Researcher: The target is an ArpU family transcriptional regulator from Weissella, possibly just one domain of it.

Target sequence: MRLQGGDAVGFLYTKELDEVATRAKVREFFEDDFPRLQQQAHIDYVSIKSPVISGMPGGGHYGNATDDKYSMHTQAKMYLAAINEAFEGLRQPYRHFMELRYYKQLTWEQISDRTPYSERQGQNIINEAFIMFAFAFADTLELRVFK

Starting minibinder: SEEERAFLYSVLENEATDLIERLIEEGLRDEAQKEQEILNGIANKGRQDEESIEALEELVEAIEEALEQ

A model of the two together, with the target as the first chain:
């Protein structure tokens, strides 16, 4: 028996994927977080290698700017490597479209000029790829949304 | 060697991709779609062995012939 919206019966039923919400979360990740990760991974290597030496406290502050940059740089590189690994696991043409859209940052018109797919077909391919990516990336960051 | 096969595979895959784009530029979108489906099938086998390289070589030749029409 299935109960709407609230499976309060405590069964260990598998939850159904909310595809609309999952695609929205993956799209937001690639539109907002992915560019931020790319920027954080490009920080100056010299400034990261300098150890943080703080004998001049600003009163109660922990984690100075150099430590924060190093931690964010390392985290961004870890996320970018995991994203790349998830892309490697995508079947074609889904991998190619995700690369064109988010690594090369092509518009839908540009993609349709370079591939034998219409803009609508390309959008459908990307929407399917979002679901595939969410599952491939789940060990790194949970982008799947369940009903 | 495996490194030489992986390199050749990559070169042929890129060449096929470029030729498919060329088909589109020539207005041969239906042909480009057929060749793209073949390329996708080769890539989705996930192997860079001699058989896959031969399939890519045949694909490249087929696209080159289509462009000469």
């Amino acid at each position: 028996m299935r109960l709407q919206g609230g499976d309060a019966v405590g069964f260990l039923y598998t939850k159904e994927l909310d595809e609309v919400a999952t695609r929205a979360k993956v799209r937001e990740f690639f539109e907002d977080d992915f560019p931020r990760l790319q920027q954080q991974a490009h920080i100056d290597y010299v400034s990261i290698k300098s150890p943080v030496i703080s004998g001049m406290p600003g009163g109660g502050h922990y984690g100075n700017a150099t430590d924060d940059k190093y931690s964010m740089h390392t985290q961004a590189k870890m996320y970018l490597a995991a994203i790349n690994e998830a892309f490697e696991g995508l079947r074609q043409p889904y991998r190619h479209f995700m690369e064109l859209r988010y690594y090369k940052q092509l518009t839908w018109e540009q993609i349709s000029d370079r591939t034998p797919y219409s803009e609508r077909q390309g959008q459908n391919i990307i929407n399917e790829a979002f679901i595939m990516f969410a599952f491939a990336f789940a060990d790194t960051l949970e982008l799947r949304v369940f009903k | 060697s495996e490194e030489e096969r992986a390199f050749l595979y990559s070169v042929l895959e890129n060449e096929a991709t470029d030729l498919i784009e060329r088909l589109i530029e020539e207005g041969l979108r239906d042909e480009a779609q057929k060749e793209q489906e073949i390329l996708n099938g080769i890539a989705n086998k996930g192997r860079q062995d001699e058989e896959s390289i031969e399939a890519l070589e045949e694909l490249v030749e087929a696209i080159e012939e289509a462009l000469e029409q």

Modeller: Every structure and outcome here is a computed prediction, untested by experiment.

Researcher: What does Asn44Ala do in the binder's second helix?

Modeller: Predicted binding is stronger, so it is carried forward. Asn44 packs against the target's Arg91 and Gln92 and hydrogen-bonds to the Gln92 backbone, whereas alanine only grazes Arg91. The binder's Asn40 loses its Gln92 contact, but Glu13, Thr17 and Ile20 now meet the target's Gln92, His96 and Pro116, respectively. The smaller side chain may let the first helix settle closer.

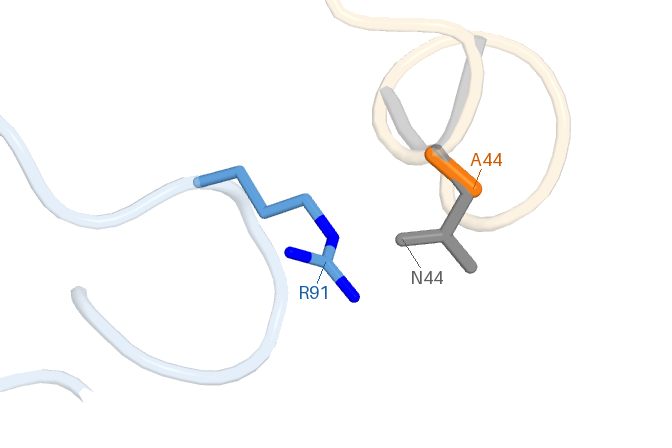
Asn44Ala near target Arg91, with the old binder overlaid on the new pose; old side chains are gray, new ones orange and target residues blue. Only one of the repeated predictions is pictured each time, with dashes for its possible hydrogen bonds; the text goes by what most predictions agree on, which may be fewer bonds.

Researcher: And Ala32Pro with Gln33Arg, in the same helix?

Modeller: The pair scores far below the best design so far. Both original residues lightly touch the target's Pro116, and the variant has no reliable placement. Proline could disrupt the helix, though the arginine may also contribute.

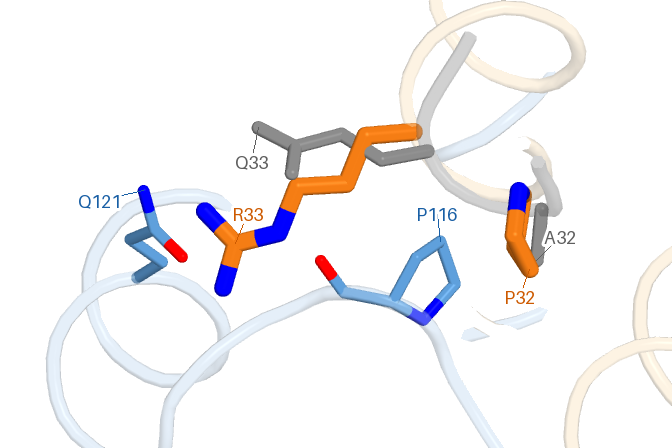
Ala32Pro and Gln33Arg overlaid on the earlier pose, with target Pro116 and Gln121.

Researcher: What about Ile24Leu, in the first helix?

Modeller: It is predicted to be tolerated, with no real gain, so isoleucine stays. Both pack against the target's Arg114, Thr115 and Pro116, as suits nonpolar side chains of equal size.

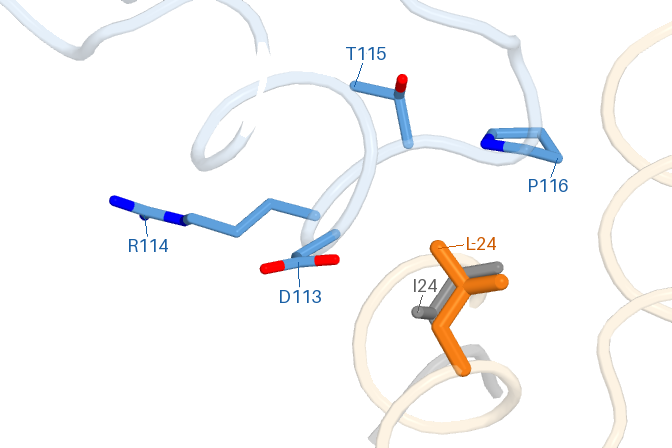
Ile24Leu beside target Asp113, Arg114, Thr115 and Pro116.

Researcher: Glu13Arg together with Ile24Gln?

Modeller: The calculation strongly disfavors them and finds no dependable pose. Glu13 packs on the target's Gln92 and forms a salt bridge with Arg95, which arginine might repel. Glutamine also puts a polar group where Ile24 packs, so either could be responsible.

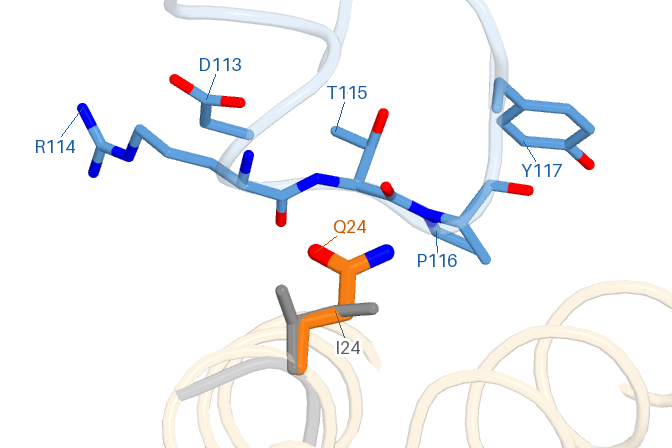
Ile24Gln overlaid on the earlier pose, with target residues Asp113 through Tyr117.

Researcher: How does Asn14Asp fare in the first helix?

Modeller: It scores about level and is not adopted. Asparagine hydrogen-bonds to the target's Arg95, while aspartate makes a salt bridge there and a hydrogen bond to Gln92. The contacts don't explain the lack of gain.

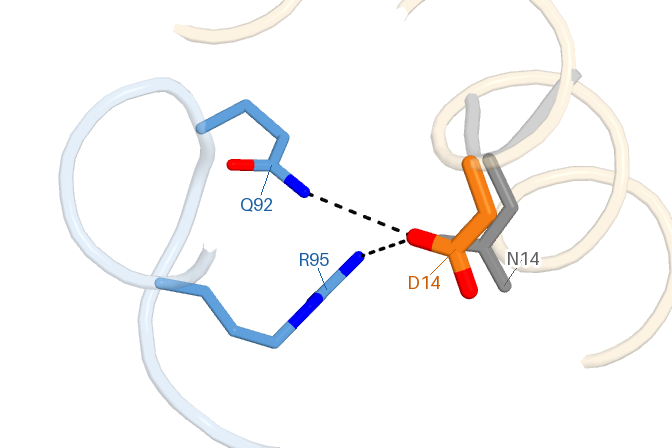
Asn14Asp with target Gln92 and Arg95.

Researcher: Suppose Ile24Lys comes with Ala32Leu.

Modeller: That is predicted to be very damaging, leaving the binder's position uncertain. Lysine brings positive charge near the target's Arg114, and leucine adds bulk where alanine just brushes Pro116. Their effects can't be separated.

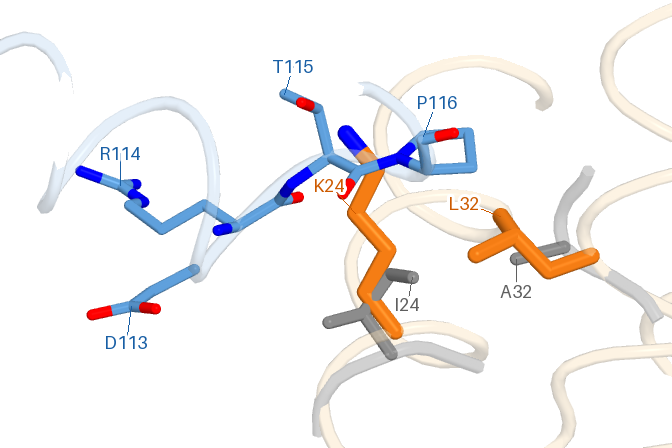
Ile24Lys and Ala32Leu overlaid on the earlier pose, with target residues Asp113 through Pro116.

Researcher: What happens with Ala43Glu, in the second helix?

Modeller: Predicted binding is much weaker. Alanine rests against the target's Gln92, and with glutamate no convincing complex emerges. Perhaps a long, charged side chain doesn't fit there, even with the target's Arg91 nearby.

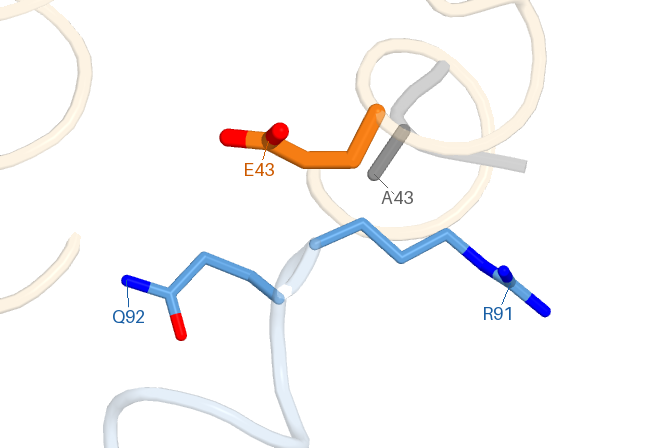
Ala43Glu near target Arg91 and Gln92.

Researcher: And Ile24Thr by itself?

Modeller: It is far inferior by the score, and the pose becomes unreliable. Threonine is branched like isoleucine but smaller and polar, suggesting that the target's Arg114 to Pro116 stretch needs more nonpolar surface against it.

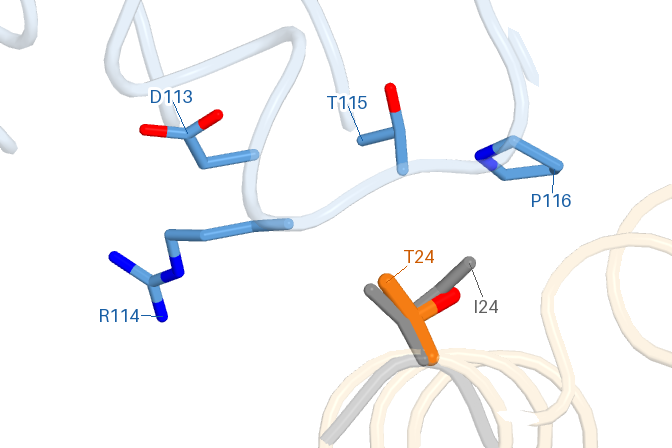
Ile24Thr overlaid on the earlier pose, with target residues Asp113 through Pro116.

Researcher: What does Thr17Leu do in the first helix?

Modeller: It is predicted to be advantageous and joins Ala44 in the best design so far. Threonine packs on the target's His96, and leucine reaches Gln92 as well. That broader packing seems to outweigh the loss of a salt bridge between binder Glu21 and target Arg114.

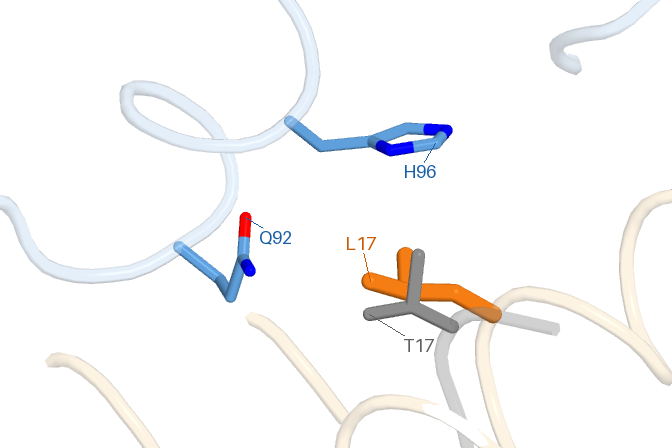
Thr17Leu with target Gln92 and His96.

Researcher: How about Asn40Trp, in the second helix?

Modeller: It scores far below the Leu17 design, with no trustworthy pose. Asn40 packs on the target's Pro93 and hydrogen-bonds to Tyr117. A large indole ring probably can't reproduce that compact arrangement.

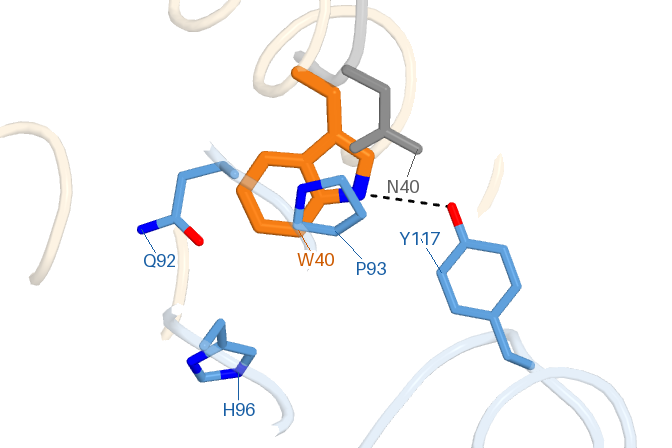
Asn40Trp among target Gln92, Pro93, His96 and Tyr117.

Researcher: Leu17Thr combined with Gln36Leu?

Modeller: Predicted binding is far weaker, and the placement is unresolved. The reversion gives up leucine's packing on the target's Gln92 and His96. Yet this variant differs from the round-one design only by Gln36Leu, which points to binder Gln36, packed against target Pro116 and Tyr117, as important for the pose.

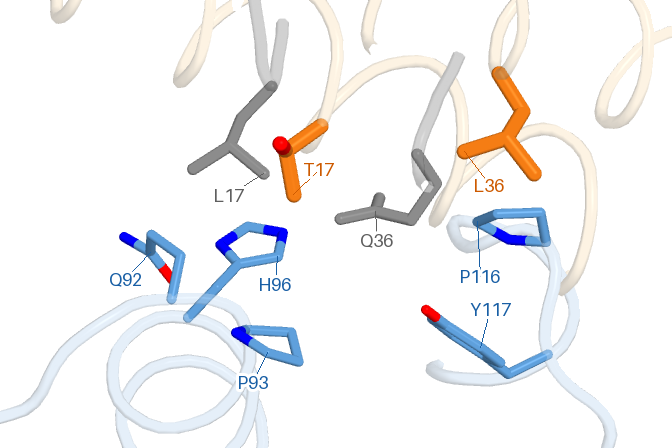
Leu17Thr and Gln36Leu overlaid on the earlier pose, with target Gln92, Pro93, His96, Pro116 and Tyr117.

Researcher: What does Ile24Asn give?

Modeller: It is inferior by the score, so Ile24 remains. Asparagine keeps the packing on the target's Thr115 and Pro116 and adds hydrogen bonds to the Arg114 and Thr115 backbone. The binder's Arg29 and Ala32 also gain packing on Pro116. These additions apparently compensate only partly for losing a nonpolar side chain.

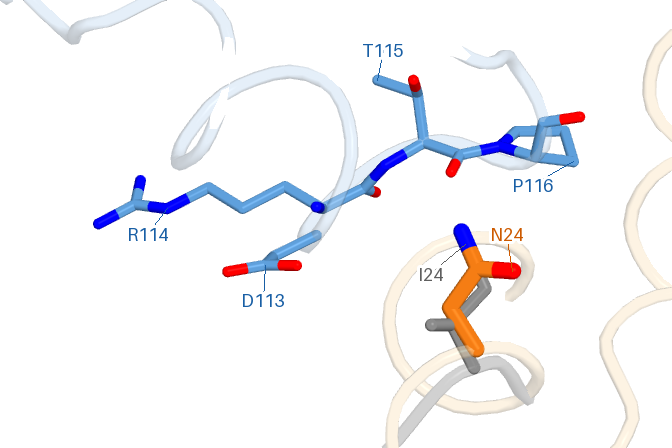
Ile24Asn beside target residues Asp113 through Pro116.

Researcher: And Glu13Ser with Ile24Ala?

Modeller: Together they are heavily disfavored by the calculation. Serine loses the salt bridge to the target's Arg95 and hardly reaches Gln92, while alanine keeps Thr115 but loses Pro116. Binder Glu21 regains its salt bridge to target Arg114, apparently too little to offset the two truncations.

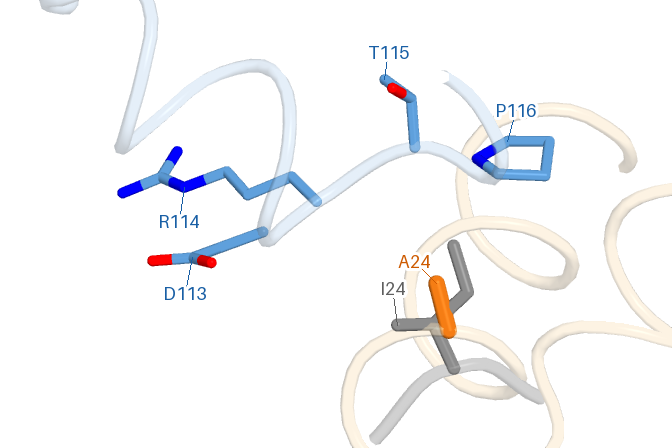
Ile24Ala beside target residues Asp113 through Pro116.

Researcher: What about Arg29His and Gln36Arg, both in the second helix?

Modeller: They are predicted to be severely damaging, and no clear binding mode remains. Arg29 hydrogen-bonds to the backbone of the target's Ser112, Thr115 and Tyr117, a network histidine is probably too short to maintain. Gln36's packing on target Pro116 and Tyr117 is also at stake, so the cause is ambiguous.

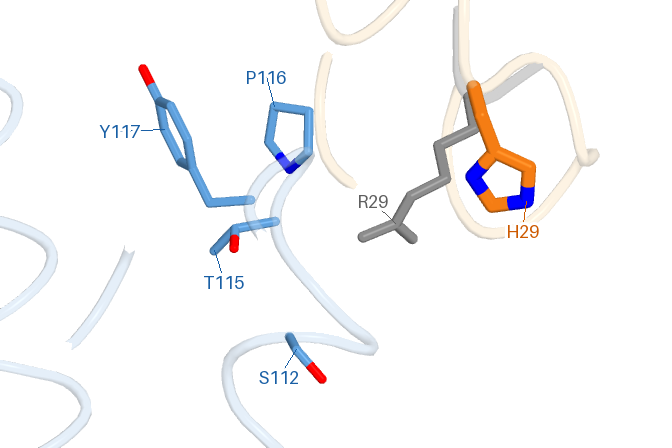
Arg29His overlaid on the earlier pose, with target Ser112, Thr115, Pro116 and Tyr117.

Researcher: Glu13Tyr alone?

Modeller: It scores far below the best design so far and cannot be placed with confidence. Tyrosine lacks the charge that pairs with the target's Arg95, and its ring may crowd Gln92. Together with the arginine and serine variants, this suggests a preference for an acid here.

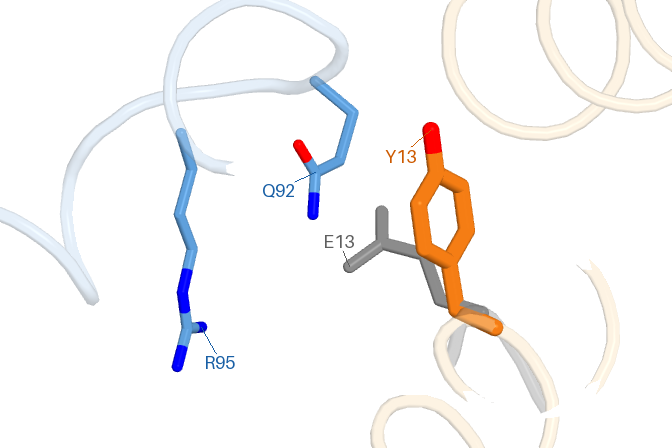
Glu13Tyr with target Gln92 and Arg95.

Researcher: How does the first helix's Glu21Phe do with Ala32Ile?

Modeller: The calculation disfavors the combination by a wide margin and leaves the pose in doubt. Glu21 lies against the target's Arg114, and Ala32 skims Pro116. Both replacements add bulk, and either might obstruct the fit.

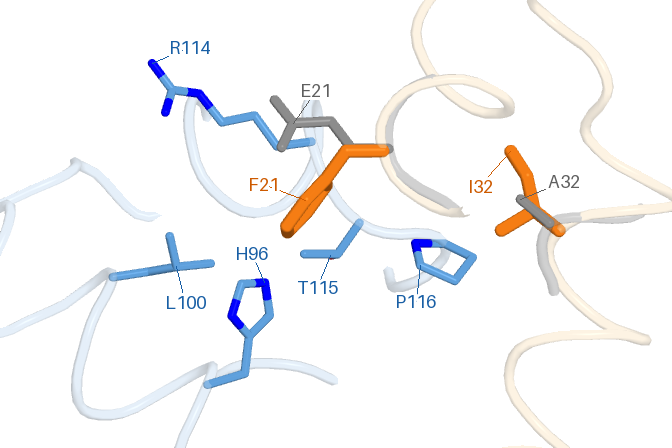
Glu21Phe and Ala32Ile overlaid on the earlier pose, with target His96, Leu100, Arg114, Thr115 and Pro116.

Researcher: And Asn14Arg with Ala43Ser?

Modeller: This pair is superior by the score, and both changes are kept. Asn14 by now makes only slight contact with the target's Arg95, whereas arginine forms a salt bridge with Glu99. Serine retains alanine's packing on the target's Gln92 and adds a hydrogen bond to its backbone. Either or both could supply the gain.

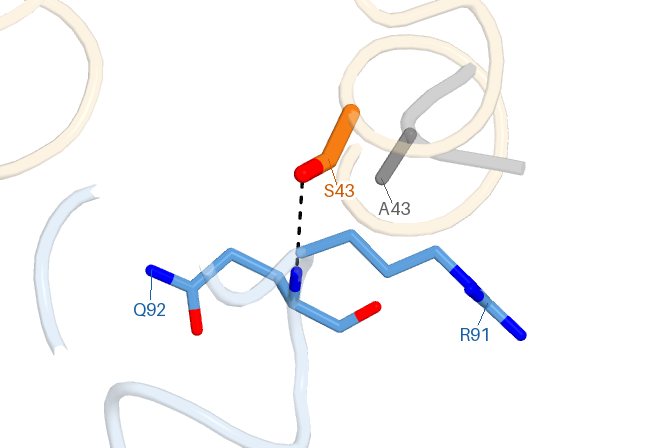
Ala43Ser near target Arg91 and Gln92.

Researcher: What about Leu17Thr with Asn40Asp?

Modeller: Predicted binding is much weaker. Threonine still packs on the target's His96. Aspartate keeps the Pro93 packing and Tyr117 hydrogen bond but loses the Gln92 contact that Asn40 has in this design, and binder Ile20 leaves target Pro116. Reduced packing and a new charge at the interface may both cost something.

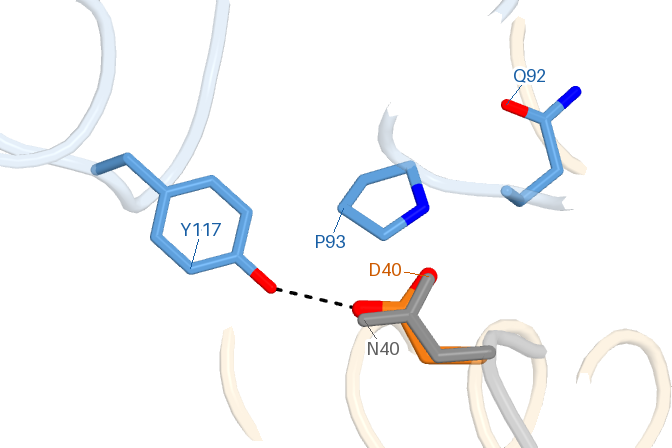
Asn40Asp with target Gln92, Pro93 and Tyr117.

Researcher: And Glu21Leu?

Modeller: It is predicted to be tolerated but scores about the same, so glutamate stays. Leucine still packs on the target's Arg114, without the salt bridge Glu21 makes in this design, and binder Ile20 loses its contact with target Pro116. That salt bridge therefore seems dispensable.

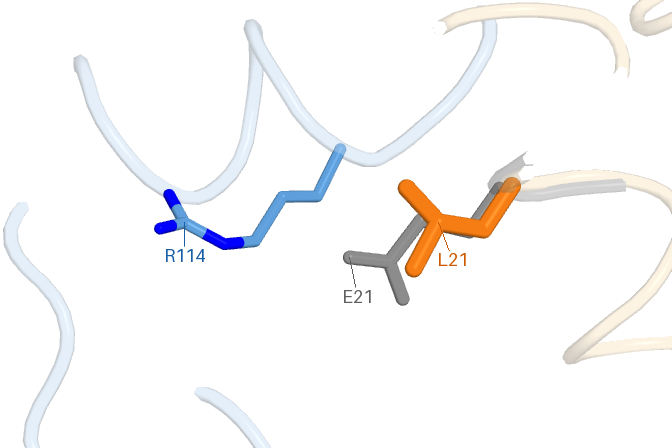
Glu21Leu beside target Arg114.

Researcher: Which design is best overall?

Modeller: The one with Asn14Arg, Thr17Leu, Ala43Ser and Asn44Ala. It scores far above the start, and its interface is confidently predicted.

Final sequence: SEEERAFLYSVLEREALDLIERLIEEGLRDEAQKEQEILNGISAKGRQDEESIEALEELVEAIEEALEQ

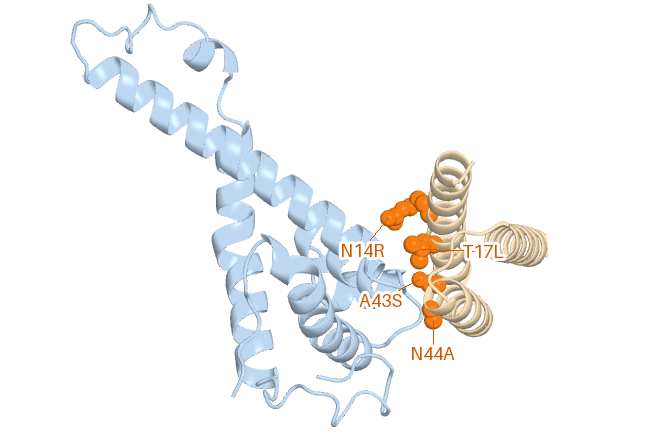
The final complex, with the target pale blue, the binder pale orange and side chains that differ from the start as orange spheres.

Researcher: So what does this target want from a binder?

Modeller: The predictions favor two helices covering two neighboring patches. Around the target's Pro116 loop, they favor isoleucine or leucine at binder position 24, supported by Ile20, with Arg29 bonding to the loop's backbone and Gln36 lying against Pro116 and Tyr117. Position 21 accepts glutamate or leucine against target Arg114.

Around the target's Gln92, they favor binder Glu13 paired with target Arg95, Leu17 on target His96, and a compact Asn40 bonding to target Tyr117. Small residues suit positions 43 and 44. Arg14, which reaches target Glu99, and Ser43 are favored as a pair.

The predictions argue against small or polar residues at 24, tyrosine at 13, leucine at 36, tryptophan at 40 and glutamate at 43. Proline or extra bulk at 32 also looks risky, though these appear only alongside other changes.